The target is an anti-sigma factor antagonist, with this sequence: MLRVRVRHADTTVVRLPNEVDYGNASGIGARCEDLVEEGCGTLVLDASEVQYLDSSGVSMIITLSRALENHGGTLRLAALSDHYQQVWRLLGLDTLFPVFPTVHAALDGRITGACADTSESLDHA

The starting design is a minibinder of 67 residues: SRKEELIEYFRRNLERAPLEYLEAALADHLFTLKFQAEHSEEVAGIAEDIEKELKKIYKKVVERKRR

Backbone model:
Amino acid sequence: MLRVRVRHADTTVVRLPNEVDYGNASGIGARCEDLVEEGCGTLVLDASEVQYLDSSGVSMIITLSRALENHGGTLRLAALSDHYQQVWRLLGLDTLFPVFPTVHAALDGRITGACADTSESLDHA
Amino acid sequence: SRKEELIEYFRRNLERAPLEYLEAALADHLFTLKFQAEHSEEVAGIAEDIEKELKKIYKKVVERKRR
Repeated sequence: MLRVRVRHADTTVVRLPNEVDYGNASGIGARCEDLVEEGCGTLVLDASEVQYLDSSGVSMIITLSRALENHGGTLRLAALSDHYQQVWRLLGLDTLFPVFPTVHAALDGRITGACADTSESLDHA
Repeated sequence: SRKEELIEYFRRNLERAPLEYLEAALADHLFTLKFQAEHSEEVAGIAEDIEKELKKIYKKVVERKRR
């Protein structure tokens, strides 16, 4: 299930799994590209659960960034662990598209980031 | 150093990959390295050394997993 934090209706948050590698990167990429083609203007990749990311995963993220640029949008990467923040800097990718310390920061970028937008409001029982 | 950190990152990825994926994993790593070298003068300056080390690591990992 995608957790969507709506800022202006064109923002989608996608949570990456614990491992993103040769085994699943193309599937994740294809799913996210469908979102871009459906009109997603800002795609936030939530990396808070990522424990392992190989070059297939890196390639997928780069490809998504280019797809968003072609549609006039942007990719934001959020909540990388300390280890993968160092890897991102090591790979020079932090200069290619916005990288944020948290999903909240990625959603608050240049737009209103009021907590009330979608704080968990369970009408549940 | 950045060279040592890049080698360590790639080595861990190779050592984790199952035997049937090692050749593809090496190819992905070398492609990623080339991409980095195209966007970073620092990486461009060390890419050849890193590639040589990755190929050495690849051979050792293959030998270990084939037994």

The site on the target has a polar side and a greasy side. The polar side runs from Y52 and D54 in a loop to S55, S56 and S59 on a helix, with Y22 on a neighbouring loop. The greasy side includes V58, I62, V87, L90, L91 and L96. The binder lays two helices and their connecting loop across this surface.

Nothing here is measured in a lab: structures are predicted, and effects are judged by how the model rates the interface. Each mutant is built on and compared with the best design so far, called the template.

The first mutant, Y9A with R16M in helix 1, ranks far worse. In the template, binder Y9 rests against target V87 and hydrogen bonds to the backbone of L53, while binder R16 lies on target Y52 and forms a salt bridge with the target's E19. The mutant gives up both a ring and a charge, and the model cannot place it reliably. Either loss could be responsible.

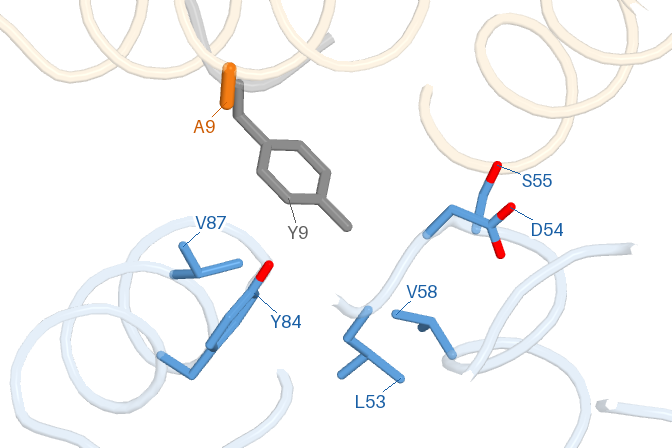
Y9A overlaid on the template's pose near target L53 and V87, with the old side chain gray, the new one orange and target residues blue. These views use one predicted model apiece and draw its polar contacts as dashes; the discussion ignores those that don't recur across predictions.

R2G in helix 1 with F35L in helix 2 leaves the ranking about level. Glycine loses the arginine's hydrogen bond to the backbone of target L90 and only grazes that residue. Leucine keeps the phenylalanine's contact with target I62 but falls short of L96. These contacts seem dispensable at this stage, and the template stays as it is.

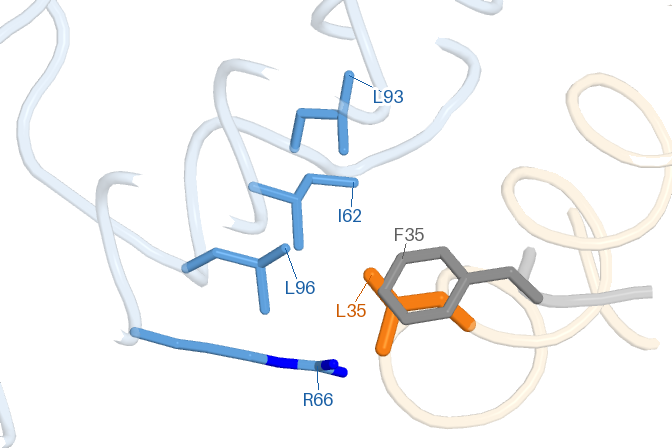
F35L beside target I62, R66, L93 and L96.

With P18W and Y21G, the modelled interface deteriorates sharply. Binder P18, in the loop, and Y21, early in helix 2, both sit against target Y22 in the template, and the mutant has no dependable pose. Glycine removes a ring and tends to loosen a helix, while tryptophan adds bulk to the turn, so both are plausible causes.

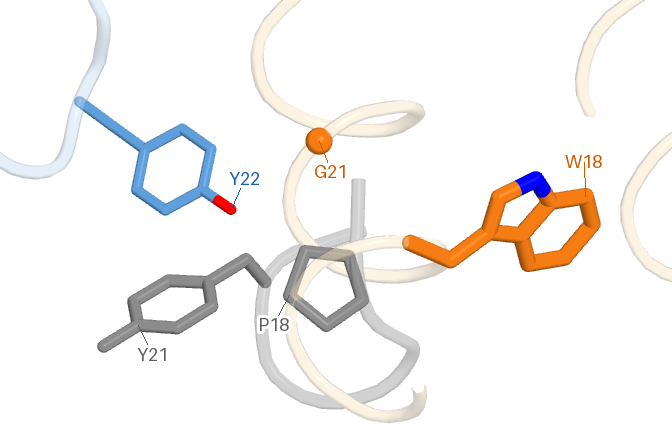
P18W and Y21G overlaid on the template's pose around target Y22.

E5K with Y9Q, both in helix 1, also ranks far lower. The original residues touch target L90 and V87, respectively. Glutamine can still make hydrogen bonds, but it offers no flat face to a hydrophobic neighbour. That explanation is tentative, since the charge at position 5 flips too and the mutant's placement is uncertain.

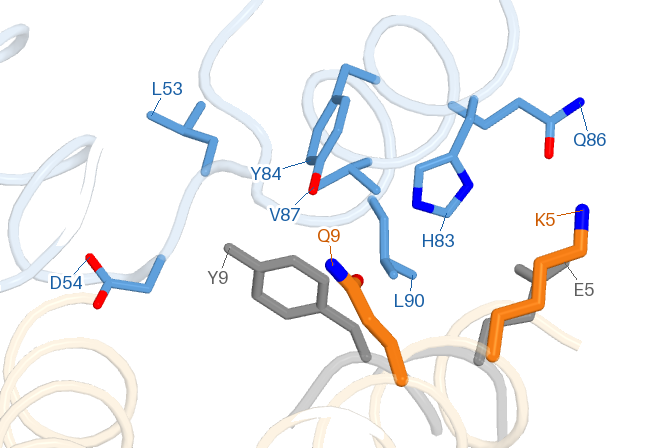
E5K and Y9Q overlaid on the template's pose near target L53, V87 and L90.

P18A alone is predicted to be severely damaging. The model no longer settles on a complex, and this time a single residue accounts for it. Proline both touches target Y22 and restricts the binder's backbone, so it probably helps hold the turn between the helices in a way alanine cannot.

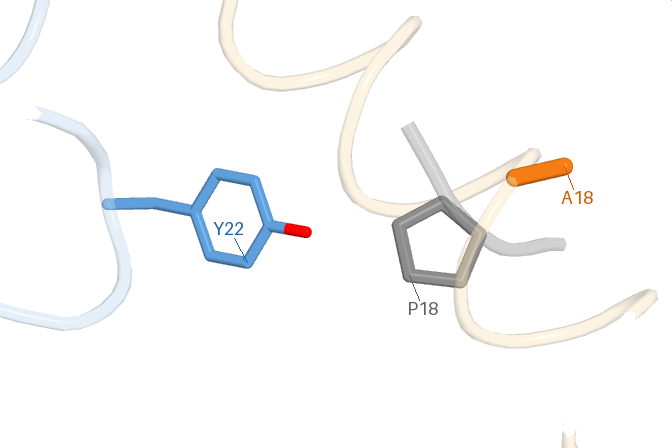
P18A overlaid on the template's pose next to target Y22.

Y9I on its own ranks worse. Isoleucine is hydrophobic, which might suit target V87, but it is shorter than tyrosine and has no hydroxyl to offer the backbone of target L53. No trustworthy pose emerges. Being greasy is apparently not enough at this position.

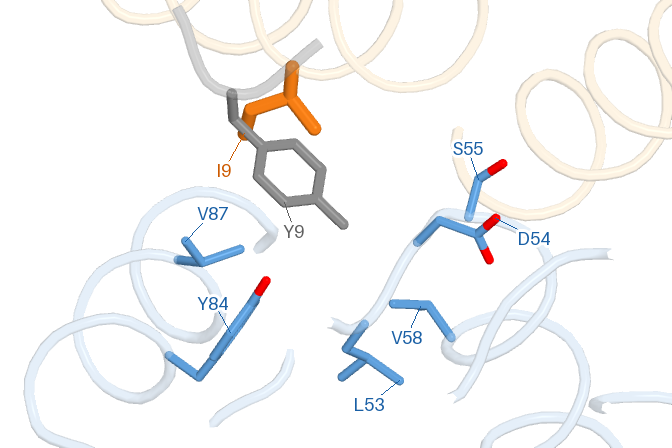
Y9I among target L53, S55, V58 and V87.

D28E, in helix 2, is predicted to be tolerated, with no real change in rank. Aspartate hydrogen bonds to target S56, and the longer glutamate keeps that bond while also reaching the serine's backbone. The extra contact brings no evident benefit, so the starting design remains the template.

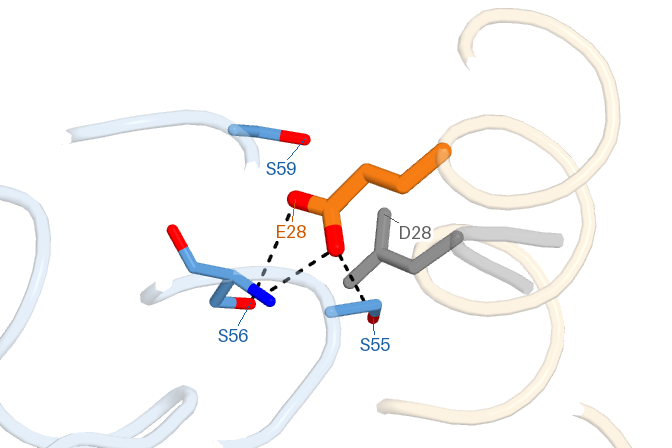
D28E facing target S55, S56 and S59.

R2Y with T32I ranks far better and becomes the new template. Tyrosine at binder position 2 does what arginine did, touching target L90 and bonding to its backbone. In helix 2, isoleucine keeps the threonine's contact with target S55 and adds V58. Elsewhere, binder Y9 gains target L90 and loses its bond to L53, binder D28 moves its hydrogen bond from target S56 to S59, and binder R16 loses its salt bridge. Trading a hydroxyl for hydrocarbon beside V58 is an appealing explanation, but neither mutation is tested alone.

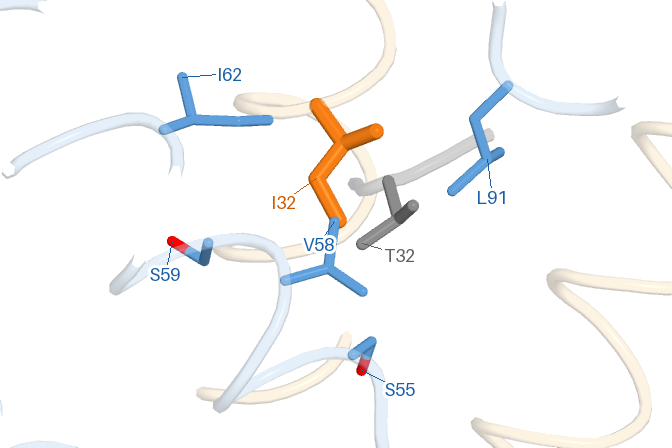
T32I with target S55, V58, S59, I62 and L91.

Combining Y9I with the loop mutation A17M sends the ranking far lower. Binder Y9 now spans target V87, L90 and L91, and isoleucine reaches only V87. Methionine keeps the alanine's contact with target Y22 and adds D54, while binder N13 trades its hydrogen bond to the backbone of target S55 for one to Y52. The reduced coverage fits the earlier Y9I result, though methionine may contribute.

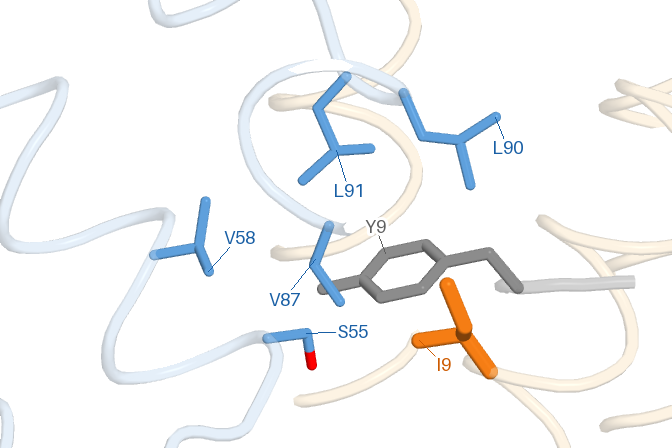
Y9I near target V87, L90 and L91.

F35Y makes little difference to the ranking and is not kept. Either ring lies against target I62, R66, L93 and L96. The shared aromatic face seems to do the work, with no new hydrogen bond for the added hydroxyl.

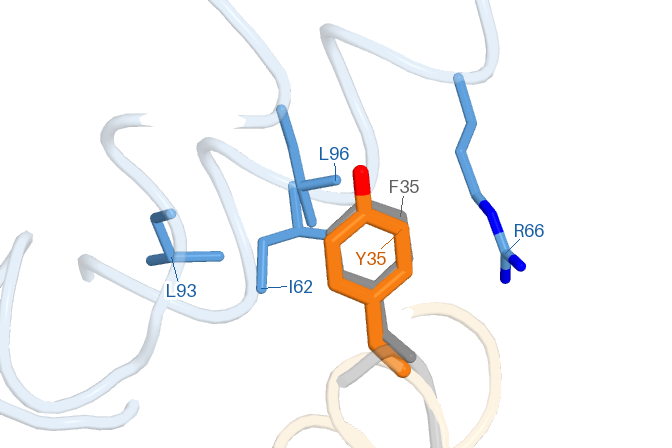
F35Y against target I62, R66, L93 and L96.

The modelled interface deteriorates with Y9F and Y21L. Phenylalanine retains target V87 and L91 but loses L90, and leucine still touches target Y22. The cost could come from the missing hydroxyl and altered fit at position 9, or from replacing a ring-to-ring contact at position 21.

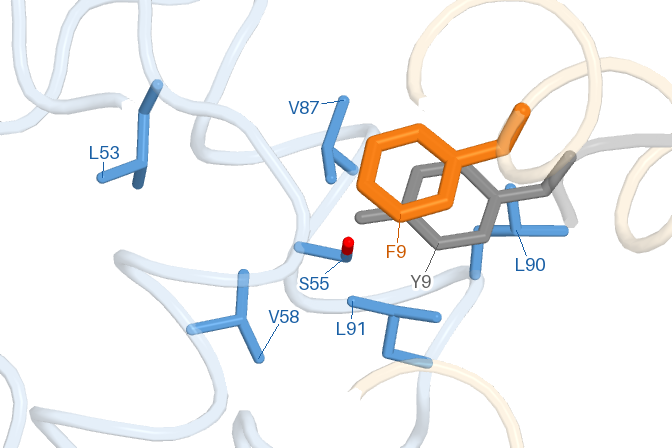
Y9F beside target S55, V87, L90 and L91.

Y9M with Y21I ranks far worse. Both binder rings are gone, one from the patch around target V87 and one from beside target Y22, and the predicted complex is too uncertain to read contacts from. A flexible methionine and a branched isoleucine may be poor substitutes for broad, rigid surfaces.

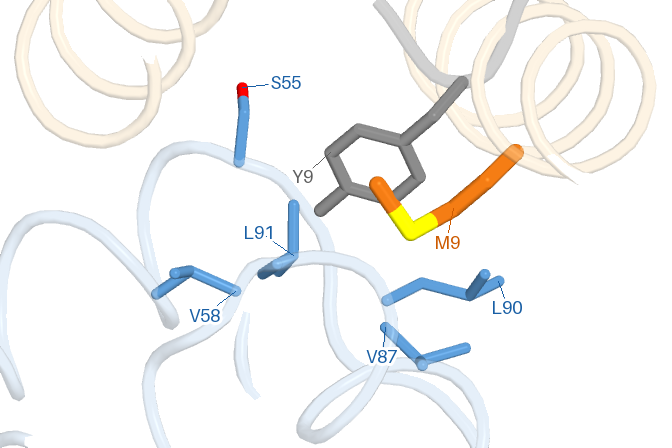
Y9M with target S55, V58, V87, L90 and L91.

H29N, in helix 2, improves the modelled interface greatly and is carried forward. Histidine and asparagine both hydrogen bond to target S55, so that contact alone does not explain the gain. Nearby, binder D28 regains its bond to target S56, and binder P18 comes against target Y22 as binder A25 leaves it. Perhaps the smaller amide lets the helix seat more comfortably over the serines.

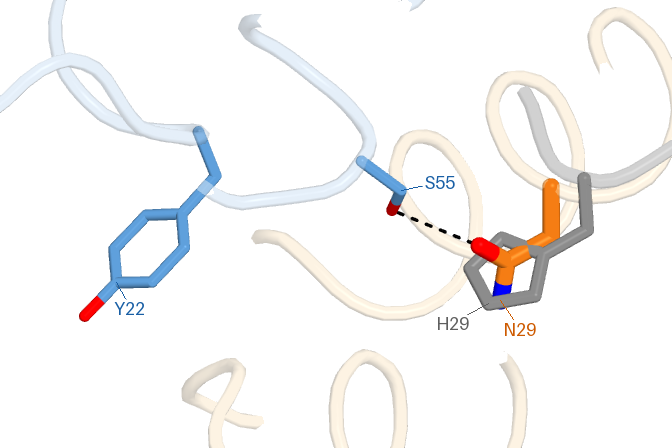
H29N near target Y22 and S55.

On this template, Y9A with Y21I is predicted to be highly damaging. Alanine only brushes target L90, where tyrosine covered V87, L90 and L91. Isoleucine keeps target Y22 but loses G23. The whole binder shifts, breaking the bonds from its N29 to target S55 and its D28 to target S59, and pulling P18 off target Y22. One or both tyrosines seem to help keep the other contacts aligned.

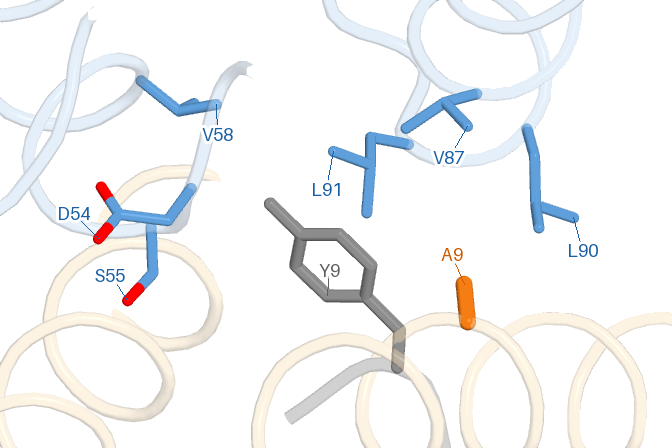
Y9A opposite target S55, V87, L90 and L91.

N13Q, in helix 1, ranks about the same and is not adopted. Both amides hydrogen bond to the backbone of target S55, although glutamine gives up the contact with target D54. With that bond preserved, the extra length and a few small rearrangements nearby appear to matter little.

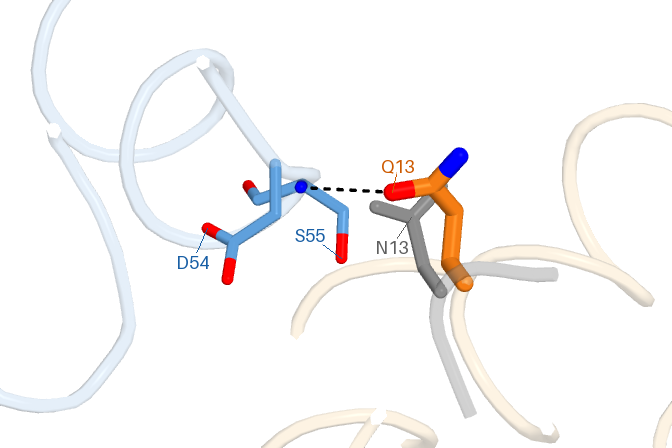
N13Q beside target D54 and S55.

Pairing L6W in helix 1 with F35V lowers the rank. Tryptophan touches target L91 where leucine touched L90. Valine keeps only target I62, leaving R66, L93 and L96, and a new bond from binder Q36 to the backbone of target G92 does not rescue the mutant. Valine may be too small here, but leucine was tolerated on an earlier template, so the bulky tryptophan could also be to blame.

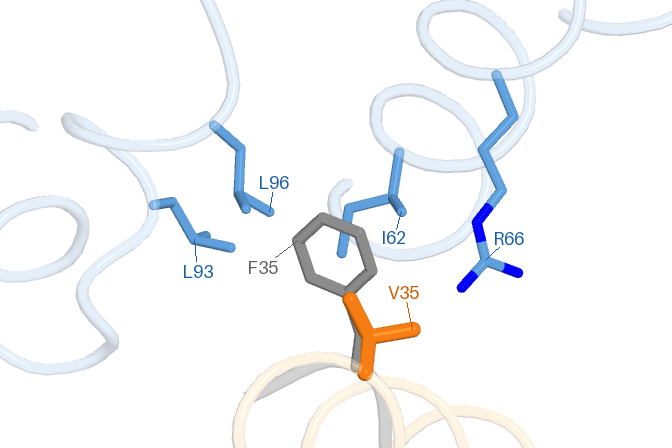
F35V near target I62, R66, L93 and L96.

N13Q together with A25M ranks higher, and both mutations enter the template. In helix 2, alanine scarcely reaches target S55, whereas methionine stretches across Y22, D54 and S55. Glutamine keeps the backbone bond to target S55, and binder Y9 gains a hydrogen bond to that serine. Since N13Q alone was neutral on the same template, the gain probably comes from methionine filling spare room, possibly with help from the glutamine.

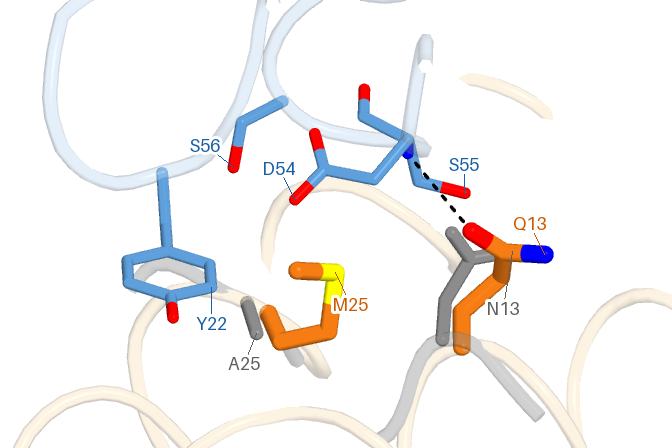
N13Q and A25M with target Y22, D54, S55 and S56.

Y9W is predicted to be tolerated, ranking level with the template, which keeps its tyrosine. Tryptophan covers target V87, L90 and L91 and touches S55 without the tyrosine's hydrogen bond. Binder Q13 and R16 also lose their bonds to target S55 and Y52. That the rank holds suggests a large aromatic surface matters more here than the hydroxyl.

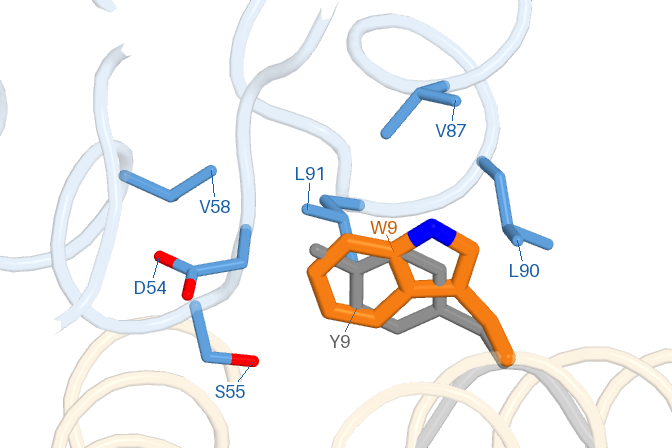
Y9W against target S55, V87, L90 and L91.

Y9N with D28A ranks far lower. Asparagine puts a small polar group where the ring met the target's hydrophobic patch, and alanine removes the carboxylate that bonds to target S56 and S59. The model finds no convincing arrangement for the complex, and the two losses cannot be separated.

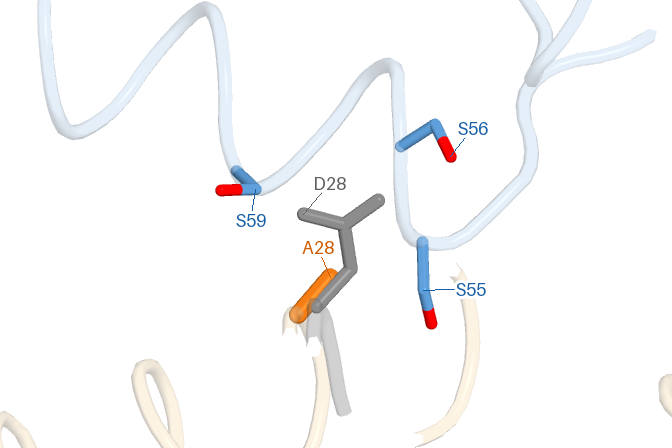
D28A overlaid on the template's pose by target S55, S56 and S59.

The best design overall carries R2Y, N13Q, A25M, H29N and T32I. It ranks far better than the start, and its interface is predicted with confidence.

Its sequence is: SYKEELIEYFRRQLERAPLEYLEAMLADNLFILKFQAEHSEEVAGIAEDIEKELKKIYKKVVERKRR

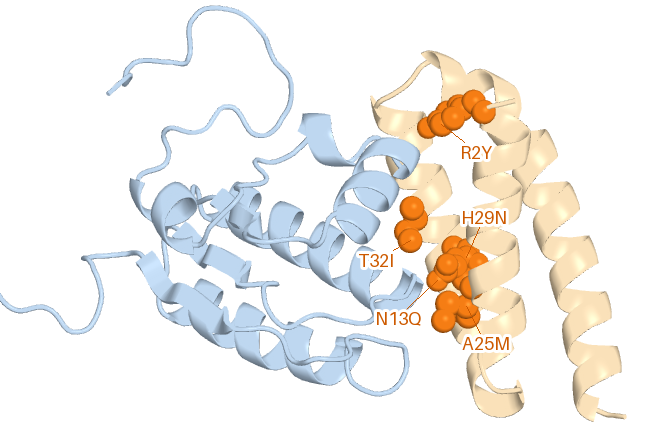
The final complex, with the target pale blue, the binder pale orange and the side chains that differ from the start as orange spheres.

On the target's greasy side, the predictions favor a large aromatic residue at binder position 9, either tyrosine or tryptophan, covering target V87, L90 and L91. They also favor binder I32 against target V58 and binder Y2 on target L90, though only as a pair. At binder position 35, phenylalanine and tyrosine serve equally over target I62, R66, L93 and L96, and leucine is tolerated in the starting design.

On the polar side, they favor a close fit around target S55: asparagine rather than histidine at binder position 29, an amide at 13, and methionine at 25 reaching across to target Y22. An acidic residue at binder position 28 bonds to the neighbouring serines, with either length tolerated where tested. Proline at 18 and tyrosine at 21 complete the binder's contact with target Y22.

The clearest things to avoid, according to the predictions, are alanine in place of the loop proline and a smaller, non-aromatic side chain at position 9. Every mutant that replaces binder Y21 also ranks lower, as do those carrying D28A or F35V, but each includes a second mutation, so those warnings are less certain.